The target was tyrosine-protein phosphatase yvh1, isoform X1, from Copidosoma floridanum. The sequence used may represent a single domain of the protein.

Target sequence: MHGYVYIHITQIKCKRCRSLLFTEEASPPLDSHGQLIKAGERSTKCNSDVPEECLFLAEENMPDWVQEVVDRENWIKGKLYCPLCHARIGSFDFVSTKKCNCGEYVPPPIRITYSKVDSPHR

The site lay mostly on the target's loops, including an acidic stretch at E59 and E60, the segment N74 to I76, the run from F94 to T97, and a proline-rich stretch from V106 to P109. Nearby were Q67 and D71, in helical structure, and D93, on a strand.

The starting design was a helical minibinder of 71 residues that could not be placed reliably on the target. Each variant was built from the best design so far, called the reference, and compared with it. All structures and binding outcomes here were computed rather than measured.

Starting sequence: NEERRRERDRQLYLHAARMISRALEEGRSLRKTIRVVERKIPHASPEMQRRMRGMLREFERIVERMEAAAQ

Backbone model:
Amino acid sequence: MHGYVYIHITQIKCKRCRSLLFTEEASPPLDSHGQLIKAGERSTKCNSDVPEECLFLAEENMPDWVQEVVDRENWIKGKLYCPLCHARIGSFDFVSTKKCNCGEYVPPPIRITYSKVDSPHR
Amino acid sequence: NEERRRERDRQLYLHAARMISRALEEGRSLRKTIRVVERKIPHASPEMQRRMRGMLREFERIVERMEAAAQ
């Protein structure tokens, strides 16, 4: 038995029911500064070595099931649940202007909680 | 009631403006940004919808020029 394959996950799945939530191609995962998270990498909180608790999605790339919830909530804020099993997946907030700890960036509006999904970007 | 509606209108407009600015700075997601702004507009009051449509038309003209120049 040799070497461990560096896993490049293109799919993000619900941890509870394993349904597909989105792919990295359609909905590229972002860090809190809005930068792409490279395959297999873990993002950290701004100006620290503490791992991020969530990945972020840009509004122009949100999955259809997220778009439906955002429209229903009038683009304000709300919670996101798995479309199949209804487990809590994350949240969205379009009205907060709270910047990252460095003062430079407002994080992207859609948050997916790492502990609720299967992703190598933990 | 009226104050919350004005605040919602302001937030929708500003977020759309920030999306447009980011797309122009990065030179990417231009057509996707148009579609997202179009989806936001109906959530605003009628007066704000007119203002947002004006901003969107200006952005569309810029995108058309950028695409033509890239040929």

## Variant 1: position 29

Swapping S to P at position 29 of the binder left predicted binding about the same. The residue sat in a loop, where proline can stiffen the backbone, but neither version settled into a dependable position on the target. There were no contacts to compare, and the starting design remained the reference.

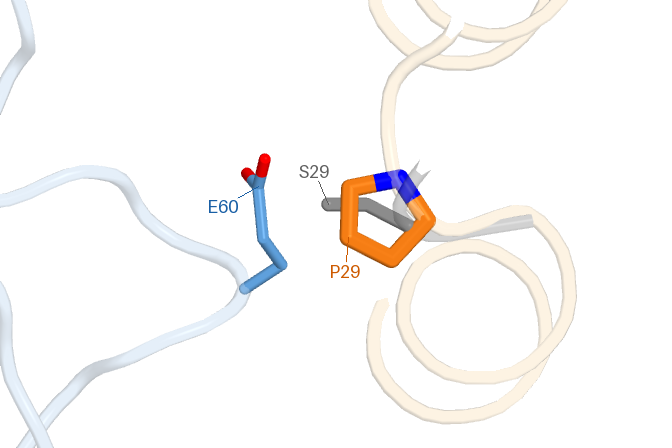
The swap of S to P at position 29 near target E60, with the old side chain in gray, the new one in orange and the target in blue. The close-ups each come from a single predicted structure, whose polar contacts are dashed; a bond that most other predictions lack is treated as absent in the text.

## Variant 2: position 11

With Q to G at position 11, the binder was predicted to bind far more tightly. It now had a well-defined placement, with G11, in its first helix, just grazing the target's F94, V95 and T97.

Glycine has no side chain and usually destabilizes a helix, so the likely benefit was room. Glutamine may have been too bulky to let the helix lie against this target loop, though the earlier design offered no reliable geometry to confirm that. This variant became the reference.

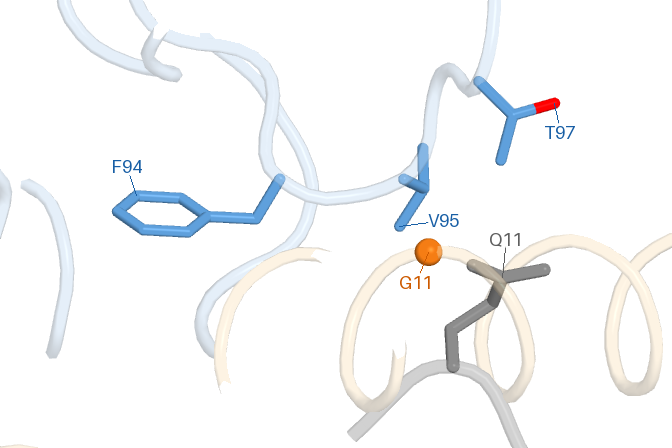
The swap of Q to G at position 11, with target F94, V95 and T97.

## Variant 3: position 8

The swap of R to L at position 8 underperformed in silico. In the first helix, both side chains rested against the target's I76 and V95, a hydrophobic pair that might seem well suited to leucine. Elsewhere, binder H15 gained a hydrogen bond to the backbone of target S96, while binder R18 gained one to the backbone of P107 but stopped leaning on V106. These mixed changes did not explain the decline. R8 was kept.

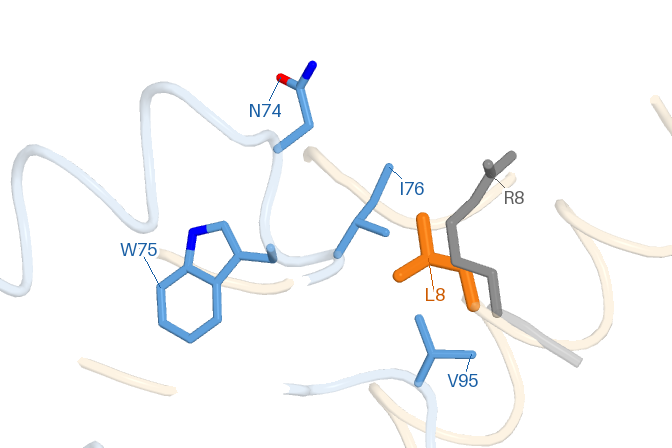
The swap of R to L at position 8, with target N74, W75, I76 and V95.

## Variant 4: positions 22 and 40

Combining R to F at position 22 with K to P at position 40 gave a binder predicted to bind much more weakly. In the reference, R22 on the first helix formed a salt bridge with target E60. K40, on the second, formed one with E59 and lay against W75. The variant had no dependable placement.

Both swaps removed a positive charge facing the acidic loop, and proline also tends to break a helix. Either could have been responsible, and both were discarded.

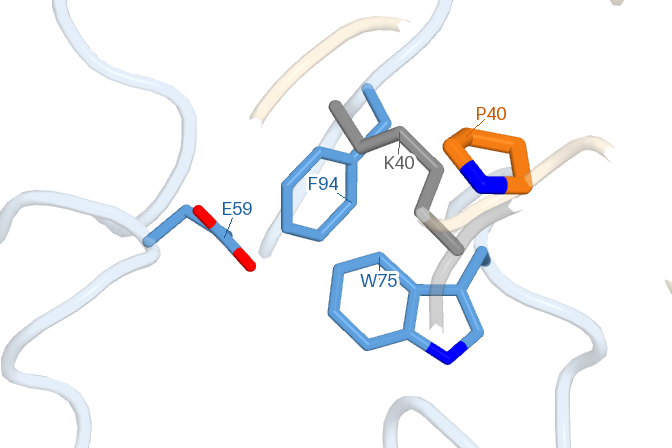
The swap of K to P at position 40, with target E59, W75 and F94.

## Variant 5: position 36

V to T at position 36 outperformed the reference in silico. Valine, in the second helix, had touched the target's E59, E60 and W75, whereas threonine touched only the glutamates. The two side chains have similar shapes, but threonine carries a hydroxyl in place of a methyl group. That polarity may have suited the acidic surroundings better, although no new hydrogen bond was seen. T36 was carried into the new reference.

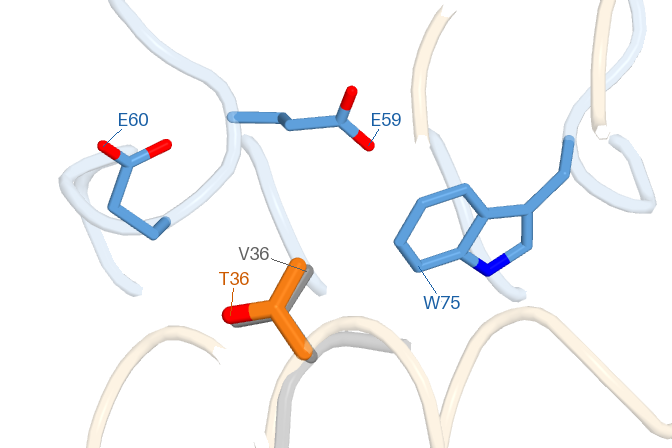
The swap of V to T at position 36, with target E59, E60 and W75.

## Variant 6: positions 15 and 40

Predicted binding fell sharply with H to F at position 15 and K to V at position 40. The binder lost its defined position on the target. H15 had been nestled against target F94 and P109, while K40 had paired with E59 and touched W75.

Phenylalanine is larger than histidine and lacks its polar nitrogens, and valine can neither reach as far as lysine nor form a salt bridge. Losing K40 had now accompanied a large drop twice, but never as the only change, so its share was uncertain. The reference stood.

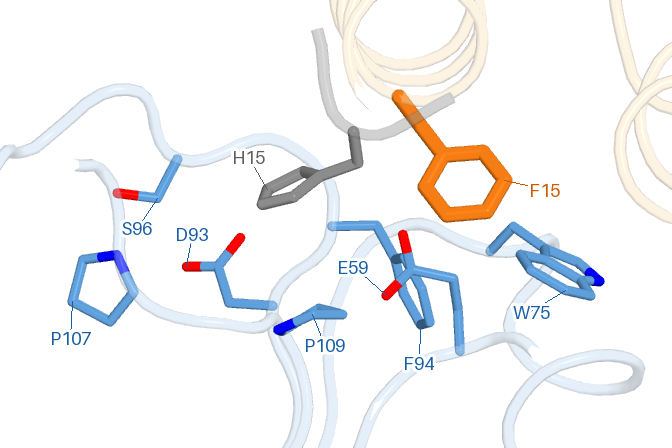
The swap of H to F at position 15, with target residues including F94, S96 and P109.

## Variant 7: position 25

After E to R at position 25, the binder was predicted to bind more weakly. Neither side chain at this first-helix position kept up any contact with the target, and the only gain was the hydrogen bond from binder H15 to the backbone of target S96. The contacts therefore gave no reason for the result. Reversing the charge might have disturbed the already arginine-rich binder itself. E25 stayed.

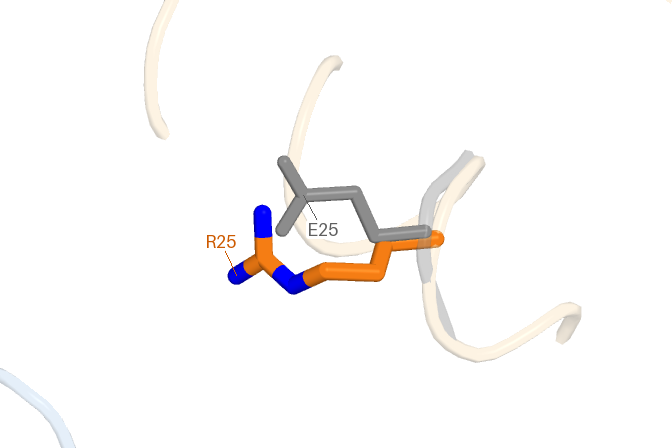
The swap of E to R at position 25, with no target residue close enough to be drawn.

## Variant 8: positions 14 and 18

The pair L to Q at position 14 and R to K at position 18 made little difference in silico. Both sat in the first helix. L14 had rested on target T97 and V106, while Q14 kept only T97. K18 preserved arginine's hydrogen bond to the backbone of V106, as another long, basic donor might be expected to, and binder H15 again bonded to the backbone of S96. Small losses and gains may have balanced, and neither swap was adopted.

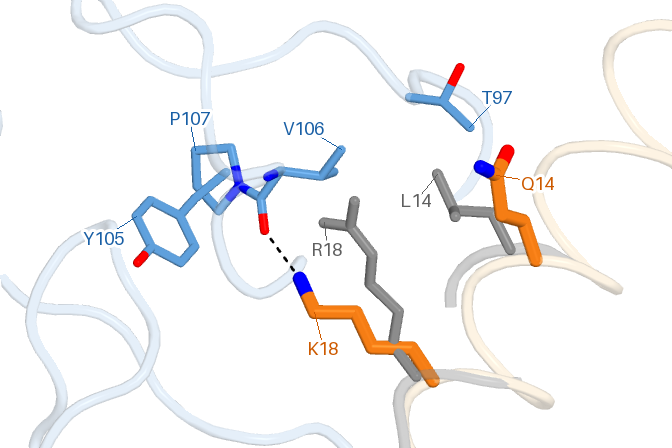
The swaps of L to Q at position 14 and R to K at position 18, with target T97, Y105, V106 and P107.

## Variant 9: position 43

H to L at position 43 underperformed by a wide margin in silico. Histidine, in the second helix, had lain against target N74 and W75, and with leucine the binder could no longer be placed with confidence. This lone swap tied the loss to position 43. A flat, polar ring probably suited the neighboring amide and indole better than a branched hydrocarbon did. H43 was retained.

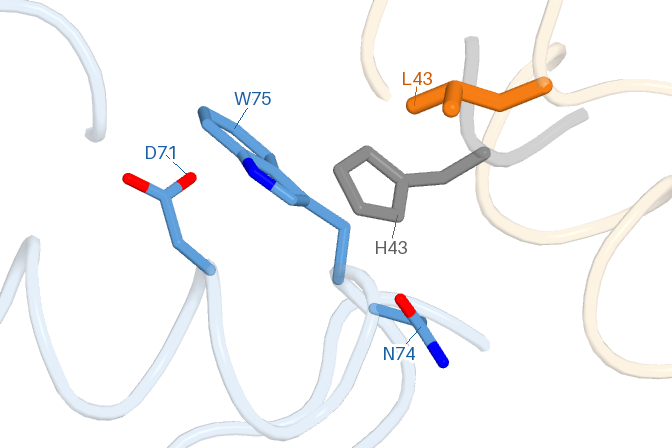
The swap of H to L at position 43, with target D71, N74 and W75.

## Variant 10: positions 8 and 14

A binder carrying R to I at position 8 and L to Y at position 14 was predicted to bind more tightly. Each new side chain kept its predecessor's target partners: I76 and V95 for I8, and T97 and V106 for Y14. Elsewhere, binder H15 gained the hydrogen bond to the S96 backbone but left P109, R18 added a bond to the P107 backbone, and T36 came into contact with W75.

Tyrosine's broad ring may have covered its patch more fully, or isoleucine may have fitted where leucine had not. Neither swap was tested alone, so neither could be credited. The S96 bond was a poor explanation, having also appeared in variants that fared worse. Both swaps entered the reference.

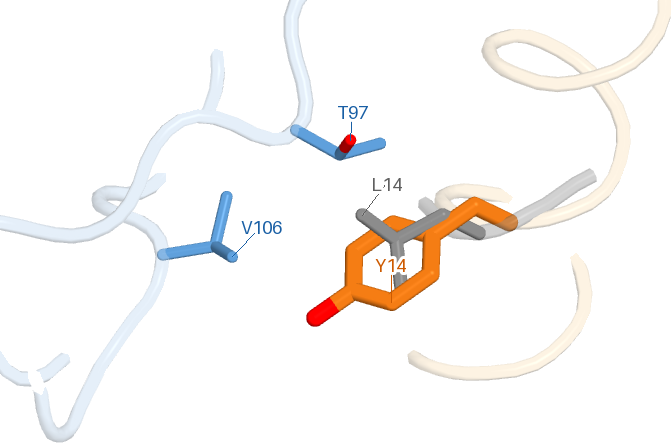
The swap of L to Y at position 14, with target T97 and V106.

## Variant 11: position 4

Predicted binding was essentially unchanged by Q in place of R, the swap of R to Q at position 4. Near the start of the first helix, R4 had only brushed target I76 and V95, and glutamine made no lasting contact. Such a marginal interaction apparently contributed little. The reference kept R4.

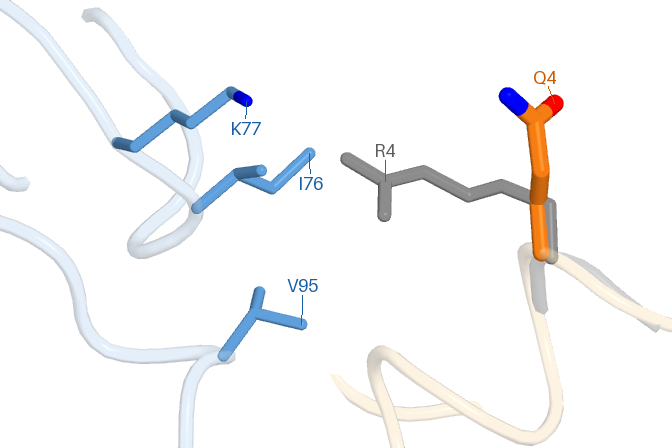
The swap of R to Q at position 4, with target I76, K77 and V95.

## Variant 12: positions 12 and 15

With L to R at position 12 and H to F at position 15, the design was predicted to bind far more weakly. No reliable arrangement of the complex remained. L12, in the first helix, had supplied a hydrophobic contact with target W75, and H15 had touched F94 while bonding to the S96 backbone.

Arginine brought length and charge to the first spot, and phenylalanine's side chain could not make the hydrogen bond at the second. F15 had now featured in two large losses, which cast suspicion on it without isolating it. Both swaps were dropped.

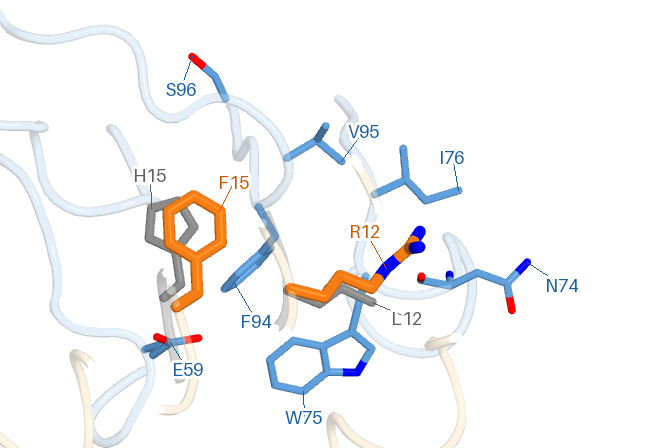
The swaps of L to R at position 12 and H to F at position 15, laid onto the earlier design's pose, with target residues including W75, F94 and S96.

## Variant 13: position 4

R to K at position 4 performed on a par with the reference in silico. Lysine kept the positive charge but, like glutamine, gave up the faint contact with target I76 and V95. The two results suggested that this position lay at the fringe of the interface, with little depending on its charge. The reference did not change.

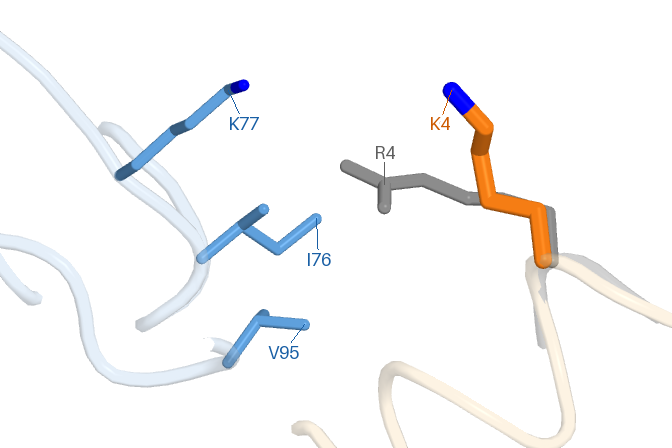
The swap of R to K at position 4, with target I76, K77 and V95.

## Variant 14: positions 19 and 43

Together, M to H at position 19 and H to L at position 43 greatly underperformed in silico. H19, in the first helix, kept methionine's contacts with target E59 and E60 and added a hydrogen bond to E59. L43 still touched N74 and W75, but lost the contact with D71 and the hydrogen bond to N74 that H43 made in this reference.

Other parts of the interface loosened too. Binder L12 left W75, K32 lost its hydrogen bond to N61, and T36 left E59, while binder E26 came close to the like-charged E60. Given variant 9, L43 was the likelier cause, and the effect of H19 remained unknown. Neither was kept.

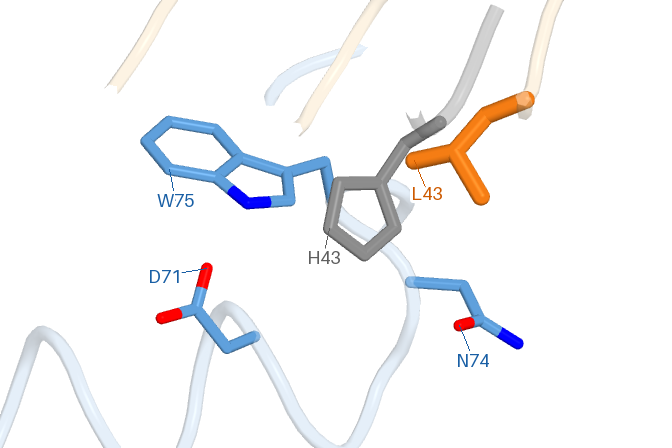
The swap of H to L at position 43, with target D71, N74 and W75.

## Variant 15: positions 18 and 36

Weaker binding was predicted for R to Q at position 18 combined with T to V at position 36. R18 had rested on target V106 and bonded to the backbones of V106 and P107, whereas the shorter glutamine only skimmed V106. V36 kept threonine's contacts with E59, E60 and W75, and binder H43 lost its hydrogen bond to N74.

The result agreed with the preference for threonine seen in variant 5, although Q18 may also have contributed. The reference retained R18 and T36.

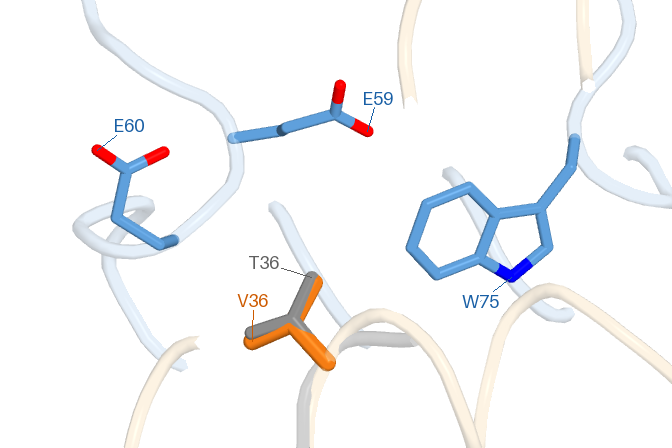
The swap of T to V at position 36, with target E59, E60 and W75.

## Variant 16: positions 8 and 18

I to E at position 8 with R to L at position 18 left the design roughly level with the reference in silico. E8 still lay against target I76 and V95, presumably through the nonpolar part of its side chain. L18 lost the backbone hydrogen bonds and made only slight contact with V106, while binder K32 gained a contact with E60.

Unless the swaps offset each other, neither R18's hydrogen bonds nor a hydrophobic residue at position 8 was essential. The swaps were not carried forward.

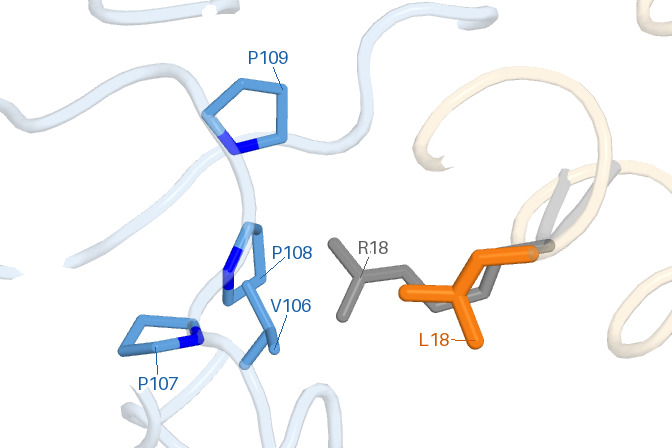
The swap of R to L at position 18, with target V106, P107, P108 and P109.

## Variant 17: position 15

Swapping H to R at position 15 brought no clear change in predicted binding. Arginine kept the contact with target F94 and the hydrogen bond to the S96 backbone, and it also reached P109 and bonded to the P107 backbone. Binder R18 picked up a contact with Y105.

The extra contacts gave no advantage, perhaps because fixing a flexible side chain in place has a cost. Since arginine was tolerated, any difficulty with phenylalanine here more plausibly came from its shape or lack of polarity than from size alone. H15 stayed.

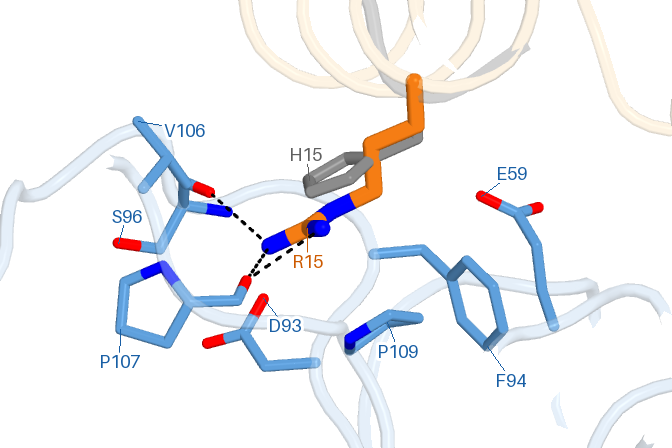
The swap of H to R at position 15, with target residues including F94, S96, P107 and P109.

## The resulting design

The best design overall was variant 10, which carried R to I at position 8, Q to G at position 11, L to Y at position 14 and V to T at position 36. It was predicted to bind far more tightly than the starting design, with a confidently modelled interface.

Final sequence: NEERRREIDRGLYYHAARMISRALEEGRSLRKTIRTVERKIPHASPEMQRRMRGMLREFERIVERMEAAAQ

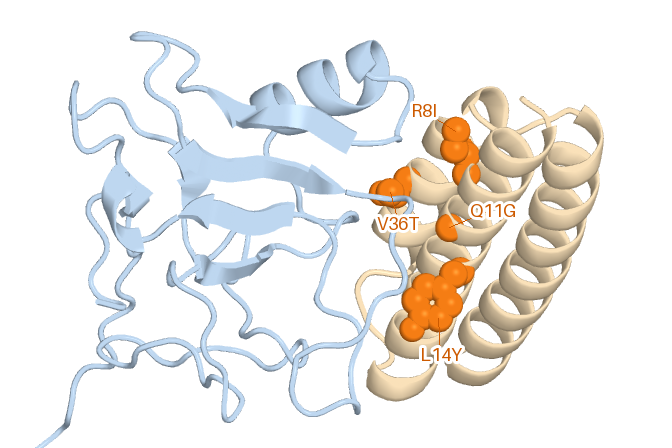
The whole final complex, with the target in pale blue, the binder in pale orange and the side chains that differ from the start as orange spheres.

## What the predictions favored

On the binder's first helix, the predictions favored glycine over glutamine at position 11, probably to make room for the target's F94 to T97 loop. Around it, E7 and I8 met target V95, L12 met W75, and Y14 covered T97 and V106. Position 15 accepted a hydrogen-bond donor, histidine or arginine, beside the S96 backbone. Positions 4 and 18 appeared more forgiving, and position 8 followed no simple rule of hydrophobicity.

Facing the target's acidic E59 and E60, the favored design placed basic R22 and K40, along with M19 and the small, polar T36, while K32 bonded to N61. Binder R39 and H43 lay against target D71 and W75. Histidine at position 43, able both to lie against W75 and to bond to N74, was the residue with the clearest evidence for keeping it.

The predictions argued most strongly against glutamine at position 11 and leucine at 43. Valine at 36, arginine at 25 and leucine at 8 carried smaller penalties. Phenylalanine at 15, arginine at 12 and loss of the basic side chains at 22 or 40 also looked best avoided, though each was tested only alongside another swap.